# Fitting a nanobody to a helix and strand of a DUF600 protein

A glutamate near the end of a helix was the landmark of this site, on a DUF600 family protein from Salinimonas sediminis. The starting nanobody met it with both CDR1 and CDR3, and also reached along the helix and across to a neighbouring strand. Nothing was tested in an assay: every structure and every effect on binding described here was a model's prediction.

Target sequence: MNTMEKQIEILNKLANIMIESYNYKYHKLVCNFELDLEDESVGQEFYSVYDGRRSNLLLDDPDWIVSDLIFDLQNEMYLHTGGRWNAFTLTILQNGESSTDFKYG

Starting nanobody: QVQLVESGGGLVQAGGSLRLSCAASRRFDSIATMAWFRQAPGKEREFVAKINWYDGSTTYGDSVKGRFTISRDKGKNTVYLQMDSLKPEDTAVYYCAANHVVISSNSERVFAYWGQGTQVTVSS

Structure prediction before any mutation:
């Protein structure tokens, strides 16, 4: 499996966790991930937006796989691009389309 | 969780037609992509077709273009695979697959939910 296919697989797993964590109507779901490489930890800010109203949420991640997925994604992108981002936003729209935004500093 | 149940498989003569169905038994309103894959004996699982649940756009594998049609019925939470002009090489177990987001890849590895499969056998 090539690195682009691996990145897509990881993004799908993250998106599925976000959607499975929330059972109500939304116009979009947003999760901000912030990496702390010294602590090997990932901060998570998860929320929904409906009619302009934000609702703060928690990801349903009982097996603690989200942090591993985030670091795996960073490594896959580093191997492909040579860059290491330290923050990442995943947005999912009600129609299932998604977008990503990576922050390098 | 999403559960997928295929139906409509069977035995058919070459040149014939068959229609497969795949119904979700739970939260279908959170599914954005439905797909069909197939696996012939001794072969890897092959992408057949996928459909965007919301806008109805479709993608087909090269080996089935022009012969197979994927469609959906939102009211029944069901996707269909109409298989026309069947050939012996279409013999396989056909699997329904789904994901919560729109998928740009046709790889089996990017689909989160799978049915148990239905056998299609095309006799020459």
């Amino acid at each position: 499996m090539n690195t682009m296919e691996k990145q897509i697989e990881i993004l799908n797993k993250l998106a599925n966790i976000m959607i499975e964590s929330y059972n109500y109507k939304y116009h979009k779901l947003v999760c901000n991930f912030e990496l702390d490489l010294e602590d090997e930890s990932v901060g998570q800010e998860f929320y929904s937006v409906y009619d302009g109203r934000r609702s703060n949420l928690l990801l349903d991640d009982p097996d603690w796989i989200v942090s591993d997925l985030i670091f795996d994604l960073q490594n896959e992108m580093y191997l492909h691009t040579g860059g290491r981002w330290n923050a990442f936003t995943l947005t999912i729209l009600q129609n299932g389309e998604s977008s990503t935004d990576f922050k390098y500093g | 969780q999403v559960q997928l149940v295929e139906s409509g498989g069977g035995l058919v003569q070459a040149g014939g037609s068959l229609r497969l169905s795949c119904a979700a038994s739970r939260r279908f309103d959170s599914i954005a992509t439905m797909a069909w894959f197939r696996q012939a004996p001794g072969k890897e699982r092959e992408f057949v077709a996928k459909i965007n649940w919301y806008d109805g756009s479709t993608t087909y594998g090269d080996s089935v273009k022009g012969r197979f049609t994927i469609s959906r019925d939102k009211g029944k939470n069901t996707v269909y695979l109409q298989m026309d002009s069947l050939k012996p090489e279409d013999t396989a177990v056909y699997y329904c697959a789904a994901n919560h987001v729109v998928i740009s890849s046709n790889s089996e590895r990017v689909f989160a939910y799978w049915g148990q499969g239905t056998q299609v056998t095309v006799s020459s």

Residues are numbered sequentially along each chain, without an antibody numbering scheme. Each variant was made from, and compared with, the best design so far, called the working design.

## The CDR2 tyrosine and the CDR3 loop

The first variant combined Y54F and Y113D. Tyr54, in CDR2, had hydrogen-bonded to the backbone of the target's Gln94 and rested against its Asn95, while Tyr113, in CDR3, had hydrogen-bonded to the target's Glu20. The pair was predicted to impair binding, and no reliable pose emerged. Phenylalanine lacks the tyrosine hydroxyl, and aspartate would bring negative charge near a glutamate, so either edit could have been responsible.

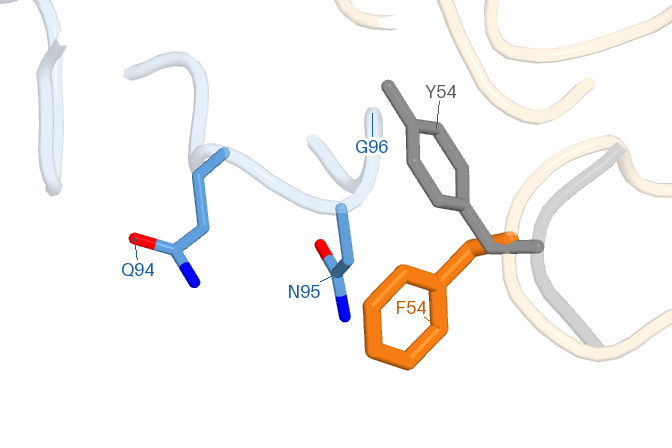
Y54F is shown near the target's Gln94, Asn95 and Gly96, with the old side chain gray, the new one orange and target residues blue. These views use one predicted model apiece and draw its polar contacts as dashes; a bond that most other predictions lack is treated as absent in the text.

V102P and R109F both altered CDR3. Val102 had lain against the target's Gly96 and Glu97, bonding backbone to backbone with the glycine. Arg109 had touched the target's Met1 and formed a salt bridge with its Glu9. Predicted affinity decreased, and the binder's placement became uncertain. Proline restricts the backbone and has no amide hydrogen to donate, while phenylalanine cannot form a salt bridge; both were plausible costs.

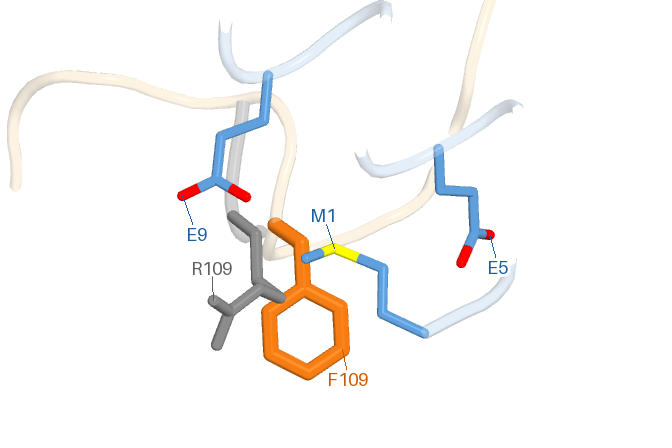
R109F is shown with the target's Met1, Glu5 and Glu9.

Y113H, made alone, replaced the tyrosine that bonded to the target's Glu20. This variant ranked lower and had no dependable pose. Histidine can also donate a hydrogen bond, but its smaller, more polar ring may have filled the space less well.

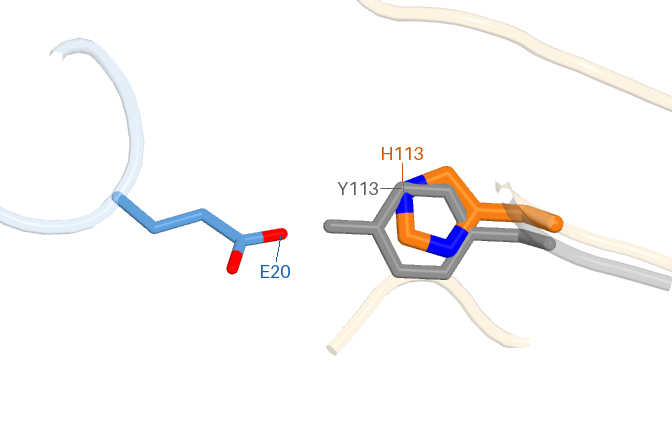
Y113H is shown beside the target's Glu20.

Y54L exchanged the CDR2 ring that contacted the target's Gln94 and Asn95 for a branched aliphatic chain. The modelled interaction got weaker, with no clear binding geometry. Leucine keeps some hydrophobic bulk, but probably could not match tyrosine's reach or flat face against this loop.

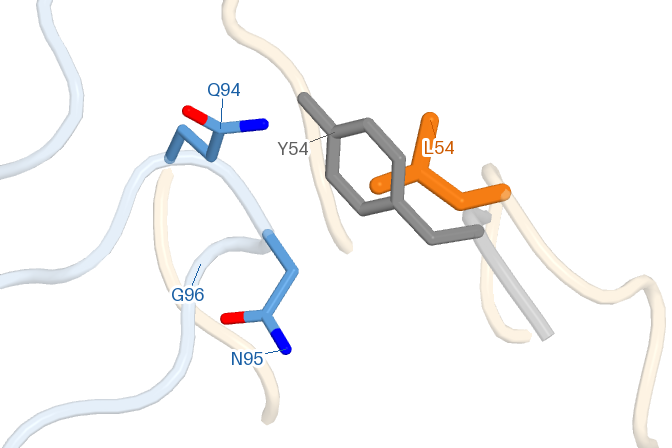
Y54L is shown with the target's Gln94, Asn95 and Gly96.

N99R and S107N came together in CDR3. Asn99 had hydrogen-bonded to the target's Asn16, whereas Ser107 had only grazed its Glu5. The variant ranked lower and could not be placed with confidence. A long, charged arginine might not fit where a compact amide had met the helix, although the edit at 107 could also have contributed. The starting nanobody remained the working design.

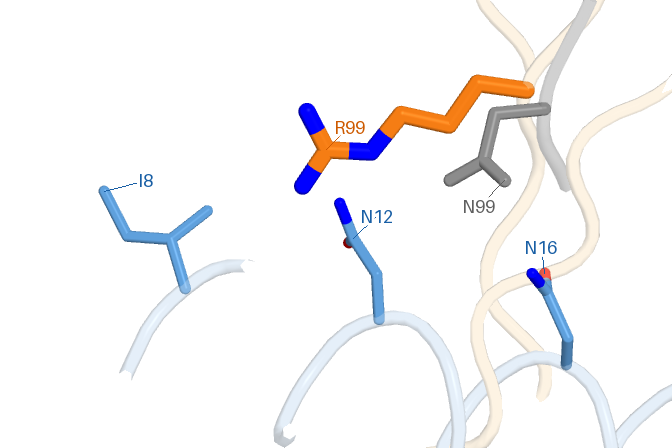
N99R is shown near the target's Ile8, Asn12 and Asn16, with the variant laid onto the earlier design's pose.

## CDR1 and the early turns of the helix

F28T changed a CDR1 phenylalanine that had no consistent contact with the target. It was predicted to improve binding and was carried forward. Thr28 made no consistent contact either, but the backbone of the binder's His100 gained a hydrogen bond to the target's Asn16. The local contacts did not explain the result; a small shift in how the loops sat was one possibility.

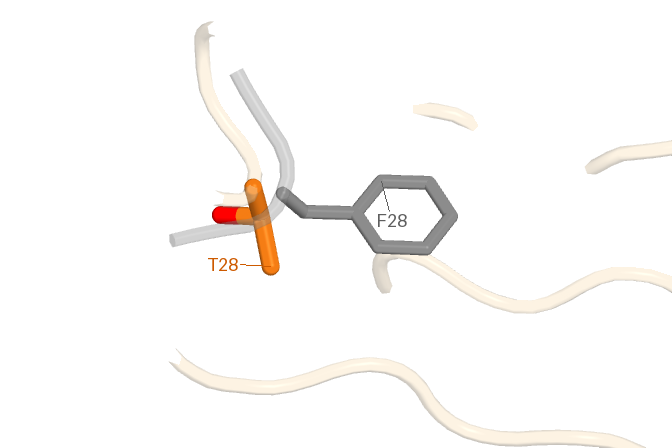
F28T is shown with no target residue close enough to be drawn.

The next variant paired S107K with V110T. In the working design, Ser107 had no regular partner, and Val110 lay against the target's Glu9 with its backbone bonded to the target's Asn12. Predicted affinity decreased, and the pose was unresolved. Threonine has nearly the shape of valine but swaps a methyl for a hydroxyl, which may have suited this packing position poorly. The lysine's share could not be separated.

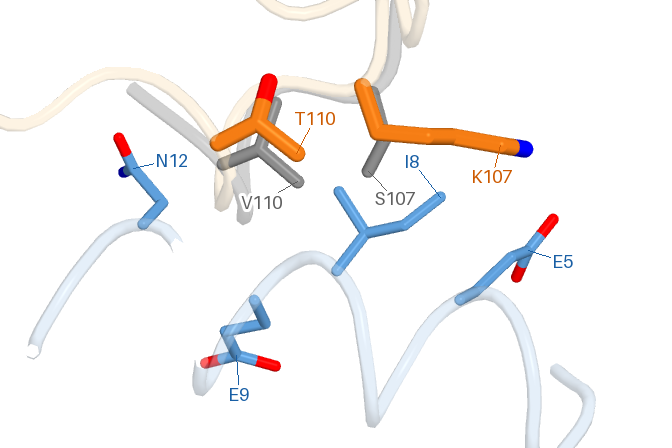
V110T and S107K are shown with the target's Glu5, Ile8, Glu9 and Asn12.

V110I added one carbon to that same valine beside the target's Glu9 and Asn12. The modelled interaction got stronger, and this became the working design. Ile110 kept the backbone bond to Asn12 and packed against the target's Ile8, as the binder's Ile103 now did too. The larger side chain probably helped close a small hydrophobic cluster on the helix.

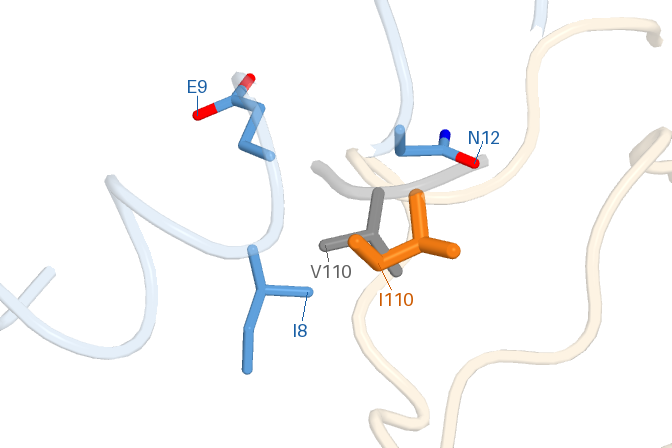
V110I is shown with the target's Ile8, Glu9 and Asn12.

## The end of the helix and the neighbouring loop

R27K and V101R were made together. Arg27, in CDR1, had formed a salt bridge with the target's Glu20, hydrogen-bonded to the backbone of its Ile19 and Tyr22, and both bonded to and leaned on its Asn23. Val101, in CDR3, had sat against the target's Ala15. The variant ranked far lower, without a trustworthy pose. Lysine retains the charge but lacks arginine's broad, flat array of donors, and arginine at 101 would push bulk and charge into a nonpolar contact. Either change might have been enough.

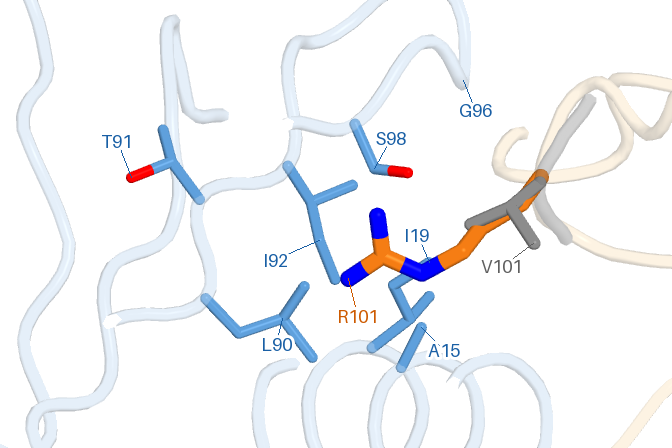
V101R is shown near the target's Ala15, Ile19 and Ile92, with the variant laid onto the earlier design's pose.

A32T enlarged a CDR1 alanine that had only brushed the target's Asn95 and Gly96. Predicted affinity decreased sharply, even though Thr32 now packed against Gly96. An added contact need not be a favorable one: the branched side chain may have crowded the spot where the binder's Val102 paired with the target's backbone.

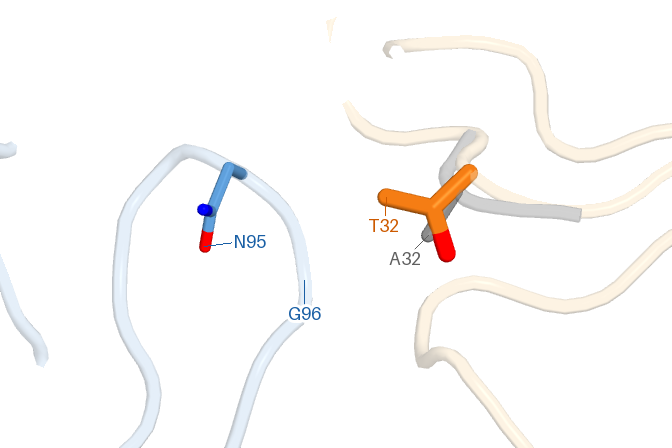
A32T is shown with the target's Asn95 and Gly96.

Y54L was then tried in the updated working design, where Tyr54 simply rested on the target's Asn95. This time it was predicted to impair binding severely. Leu54 still touched Asn95, but the binder's Val102 lost its packing on the target's Gly96, and its Arg109 lost contact with the target's Met1. Those changes suggested that the tyrosine helped set the angle of the whole binder.

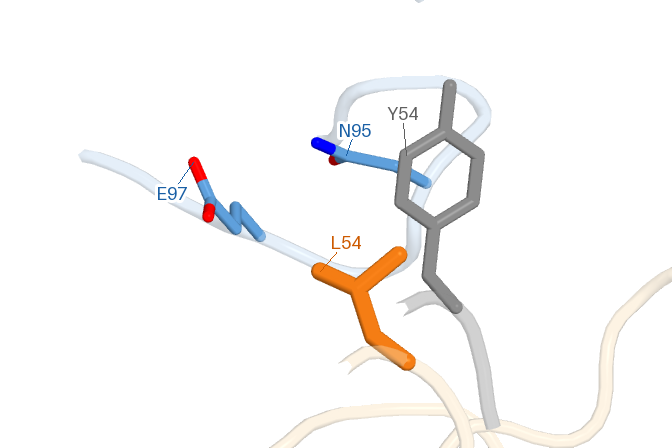
Y54L is shown with the target's Asn95 and Glu97.

A32L put a longer side chain in place of the alanine just within reach of the target's Asn95 and Gly96. The modelled interaction got much weaker, and no pose stood out. Polar threonine and nonpolar leucine had both fared badly here, pointing to a shortage of room as the likely cause.

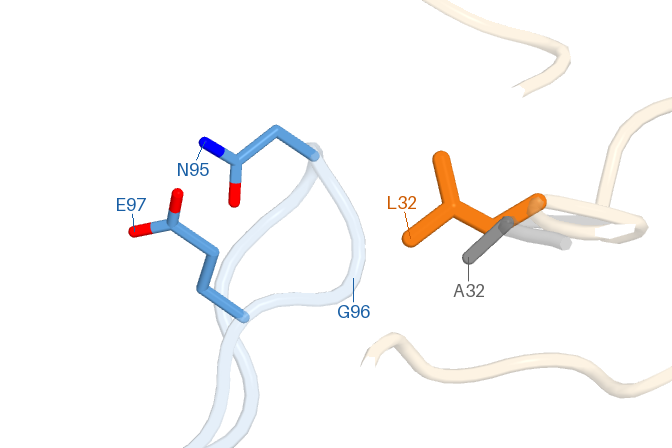
A32L is shown with the target's Asn95, Gly96 and Glu97.

H100W was combined with R109N. His100 had nestled against the target's Asn16, Ile19 and Glu20, bonding to Glu20 and, through its backbone, to Asn16. Arg109 had lain along the target's Met1 and Glu9. The pair ranked far lower and left the binder's position in doubt. Tryptophan may have been too large for the histidine's niche, while asparagine gave up both length and positive charge beside an acidic stretch of helix.

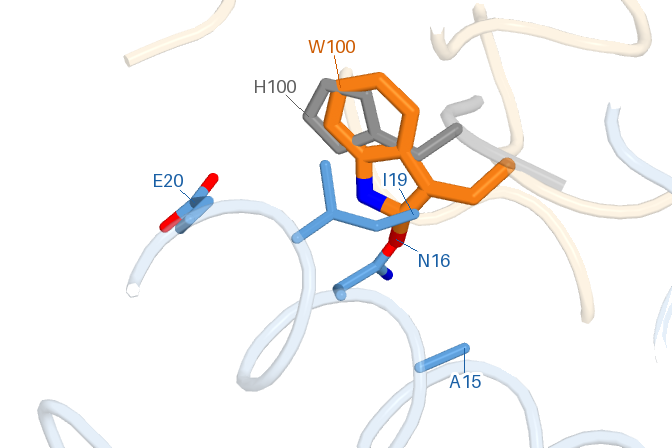
H100W is shown with the target's Ala15, Asn16, Ile19 and Glu20.

R27V and V101D replaced the arginine bonded to the target's Ile19, Glu20, Tyr22 and Asn23, and the valine against its Ala15. Predicted affinity decreased steeply, again with no reliable pose. Valine's side chain can make none of arginine's polar bonds, and aspartate would probably be costly to bury near the alanine. Position 101 had now taken charges of both signs, though never without an accompanying edit at 27.

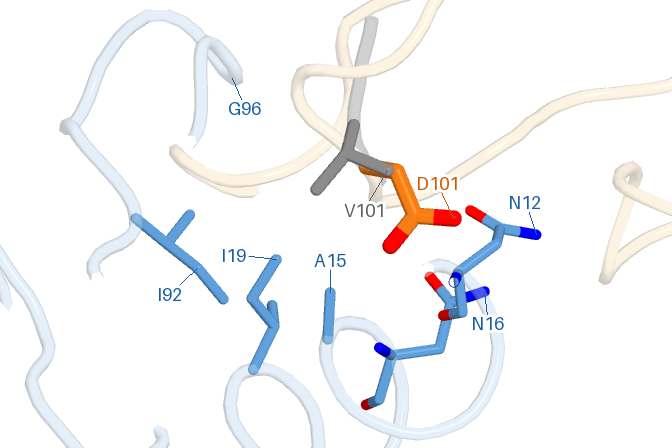
V101D is shown near the target's Ala15, Ile19 and Ile92, with the variant laid onto the earlier design's pose.

R27N changed only the arginine around the target's Glu20 and Asn23. It was predicted to impair binding greatly. Asn27 managed a hydrogen bond to Glu20, but the salt bridge and the bonds to the target's backbone and Asn23 were gone. The binder's His100 also lost its backbone bond to the target's Asn16, and its Ile103 came off the target's Ile8. Arginine's reach, charge and spread of donors apparently steadied the interface well beyond CDR1. The working design still carried only F28T and V110I.

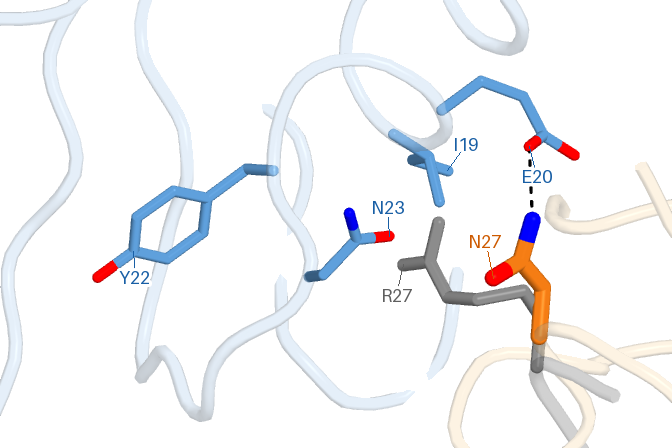
R27N is shown with the target's Ile19, Glu20, Tyr22 and Asn23.

## CDR3 along the helix and the strand

I110M was paired with Y113F. Ile110 had packed on the target's Ile8 and bonded through its backbone to the target's Asn12, while Tyr113 had hydrogen-bonded to the target's Glu20. Predicted affinity increased, and both edits were kept. Met110 preserved the backbone bond and spread across the target's Glu5, Ile8 and Glu9, whereas Phe113 only skimmed its Asn16 and Glu20. The binder's Arg109 gained a salt bridge to Glu5, and its Val102 packed against the target's Glu97. Flexible methionine may have followed the helix surface more closely, but neither edit was tried alone. The hydroxyl at 113 was evidently dispensable in this combination.

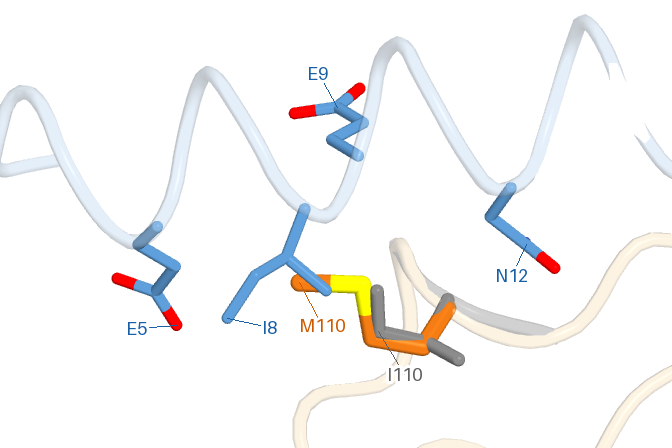
I110M is shown with the target's Glu5, Ile8, Glu9 and Asn12.

V102N and S105Y altered CDR3 on its strand and helix sides. Val102 had packed on the target's Gly96 and Glu97 and paired with the glycine's backbone; Ser105 had scarcely reached the target's Glu5. The variant ranked higher and became the working design. Asn102 retained the backbone pairing and the packing on Glu97, adding hydrogen bonds to Glu97 and to the backbone of the target's Asn95. Tyr105 covered the target's Glu5 and Ile8, and the binder's Ser107 gained a hydrogen bond to Glu5. An amide at the polar strand edge and a ring over the hydrophobic patch both made chemical sense, though their contributions could not be told apart.

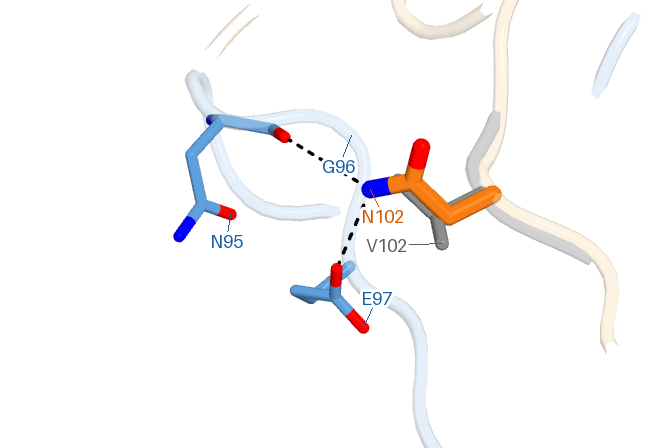
V102N is shown with the target's Asn95, Gly96 and Glu97.

## The interface as a whole

That variant was the best design overall. It differed from the start by F28T, V102N, S105Y, V110M and Y113F, ranked far higher, and had a confidently predicted interface.

Final nanobody: QVQLVESGGGLVQAGGSLRLSCAASRRTDSIATMAWFRQAPGKEREFVAKINWYDGSTTYGDSVKGRFTISRDKGKNTVYLQMDSLKPEDTAVYYCAANHVNISYNSERMFAFWGQGTQVTVSS

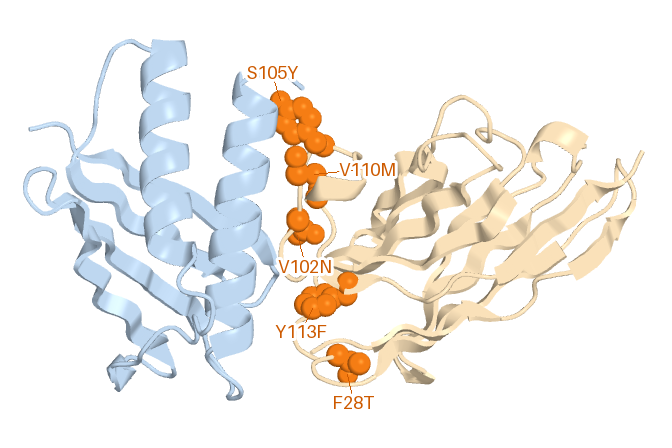
The final complex is shown with the target pale blue, the binder pale orange and the side chains that differ from the start as orange spheres.

At the end of the target's helix, the predictions favored arginine at binder position 27, reaching Glu20, Asn23 and the nearby backbone. The binder's His100 shared Glu20, its Asn99 bonded to the target's Asn12 and Asn16, and its Val101 covered the target's Ala15. These last positions were edited only in pairs, so the case for each was less direct. A large aromatic ring appeared to suit position 113, with or without a hydroxyl.

Around the target's Ile8, the predictions favored generous, largely nonpolar side chains: Ile103, Tyr105, and isoleucine or methionine at 110. The target's flanking Glu5 and Glu9 were matched by the binder's Arg109 and Ser107. At the strand, the favored arrangement kept binder position 102 paired with the backbone of the target's Gly96, with asparagine supplying further bonds, Tyr54 resting on the target's Asn95, and a small alanine at 32.

The clearest things to avoid, by these predictions, were asparagine in place of Arg27, a larger residue at 32, leucine at 54 and histidine at 113. Paired edits added weaker warnings against bulk at 99 or 100, charge at 101, proline at 102, loss of arginine at 109, threonine at 110 and an acid facing the target's Glu20.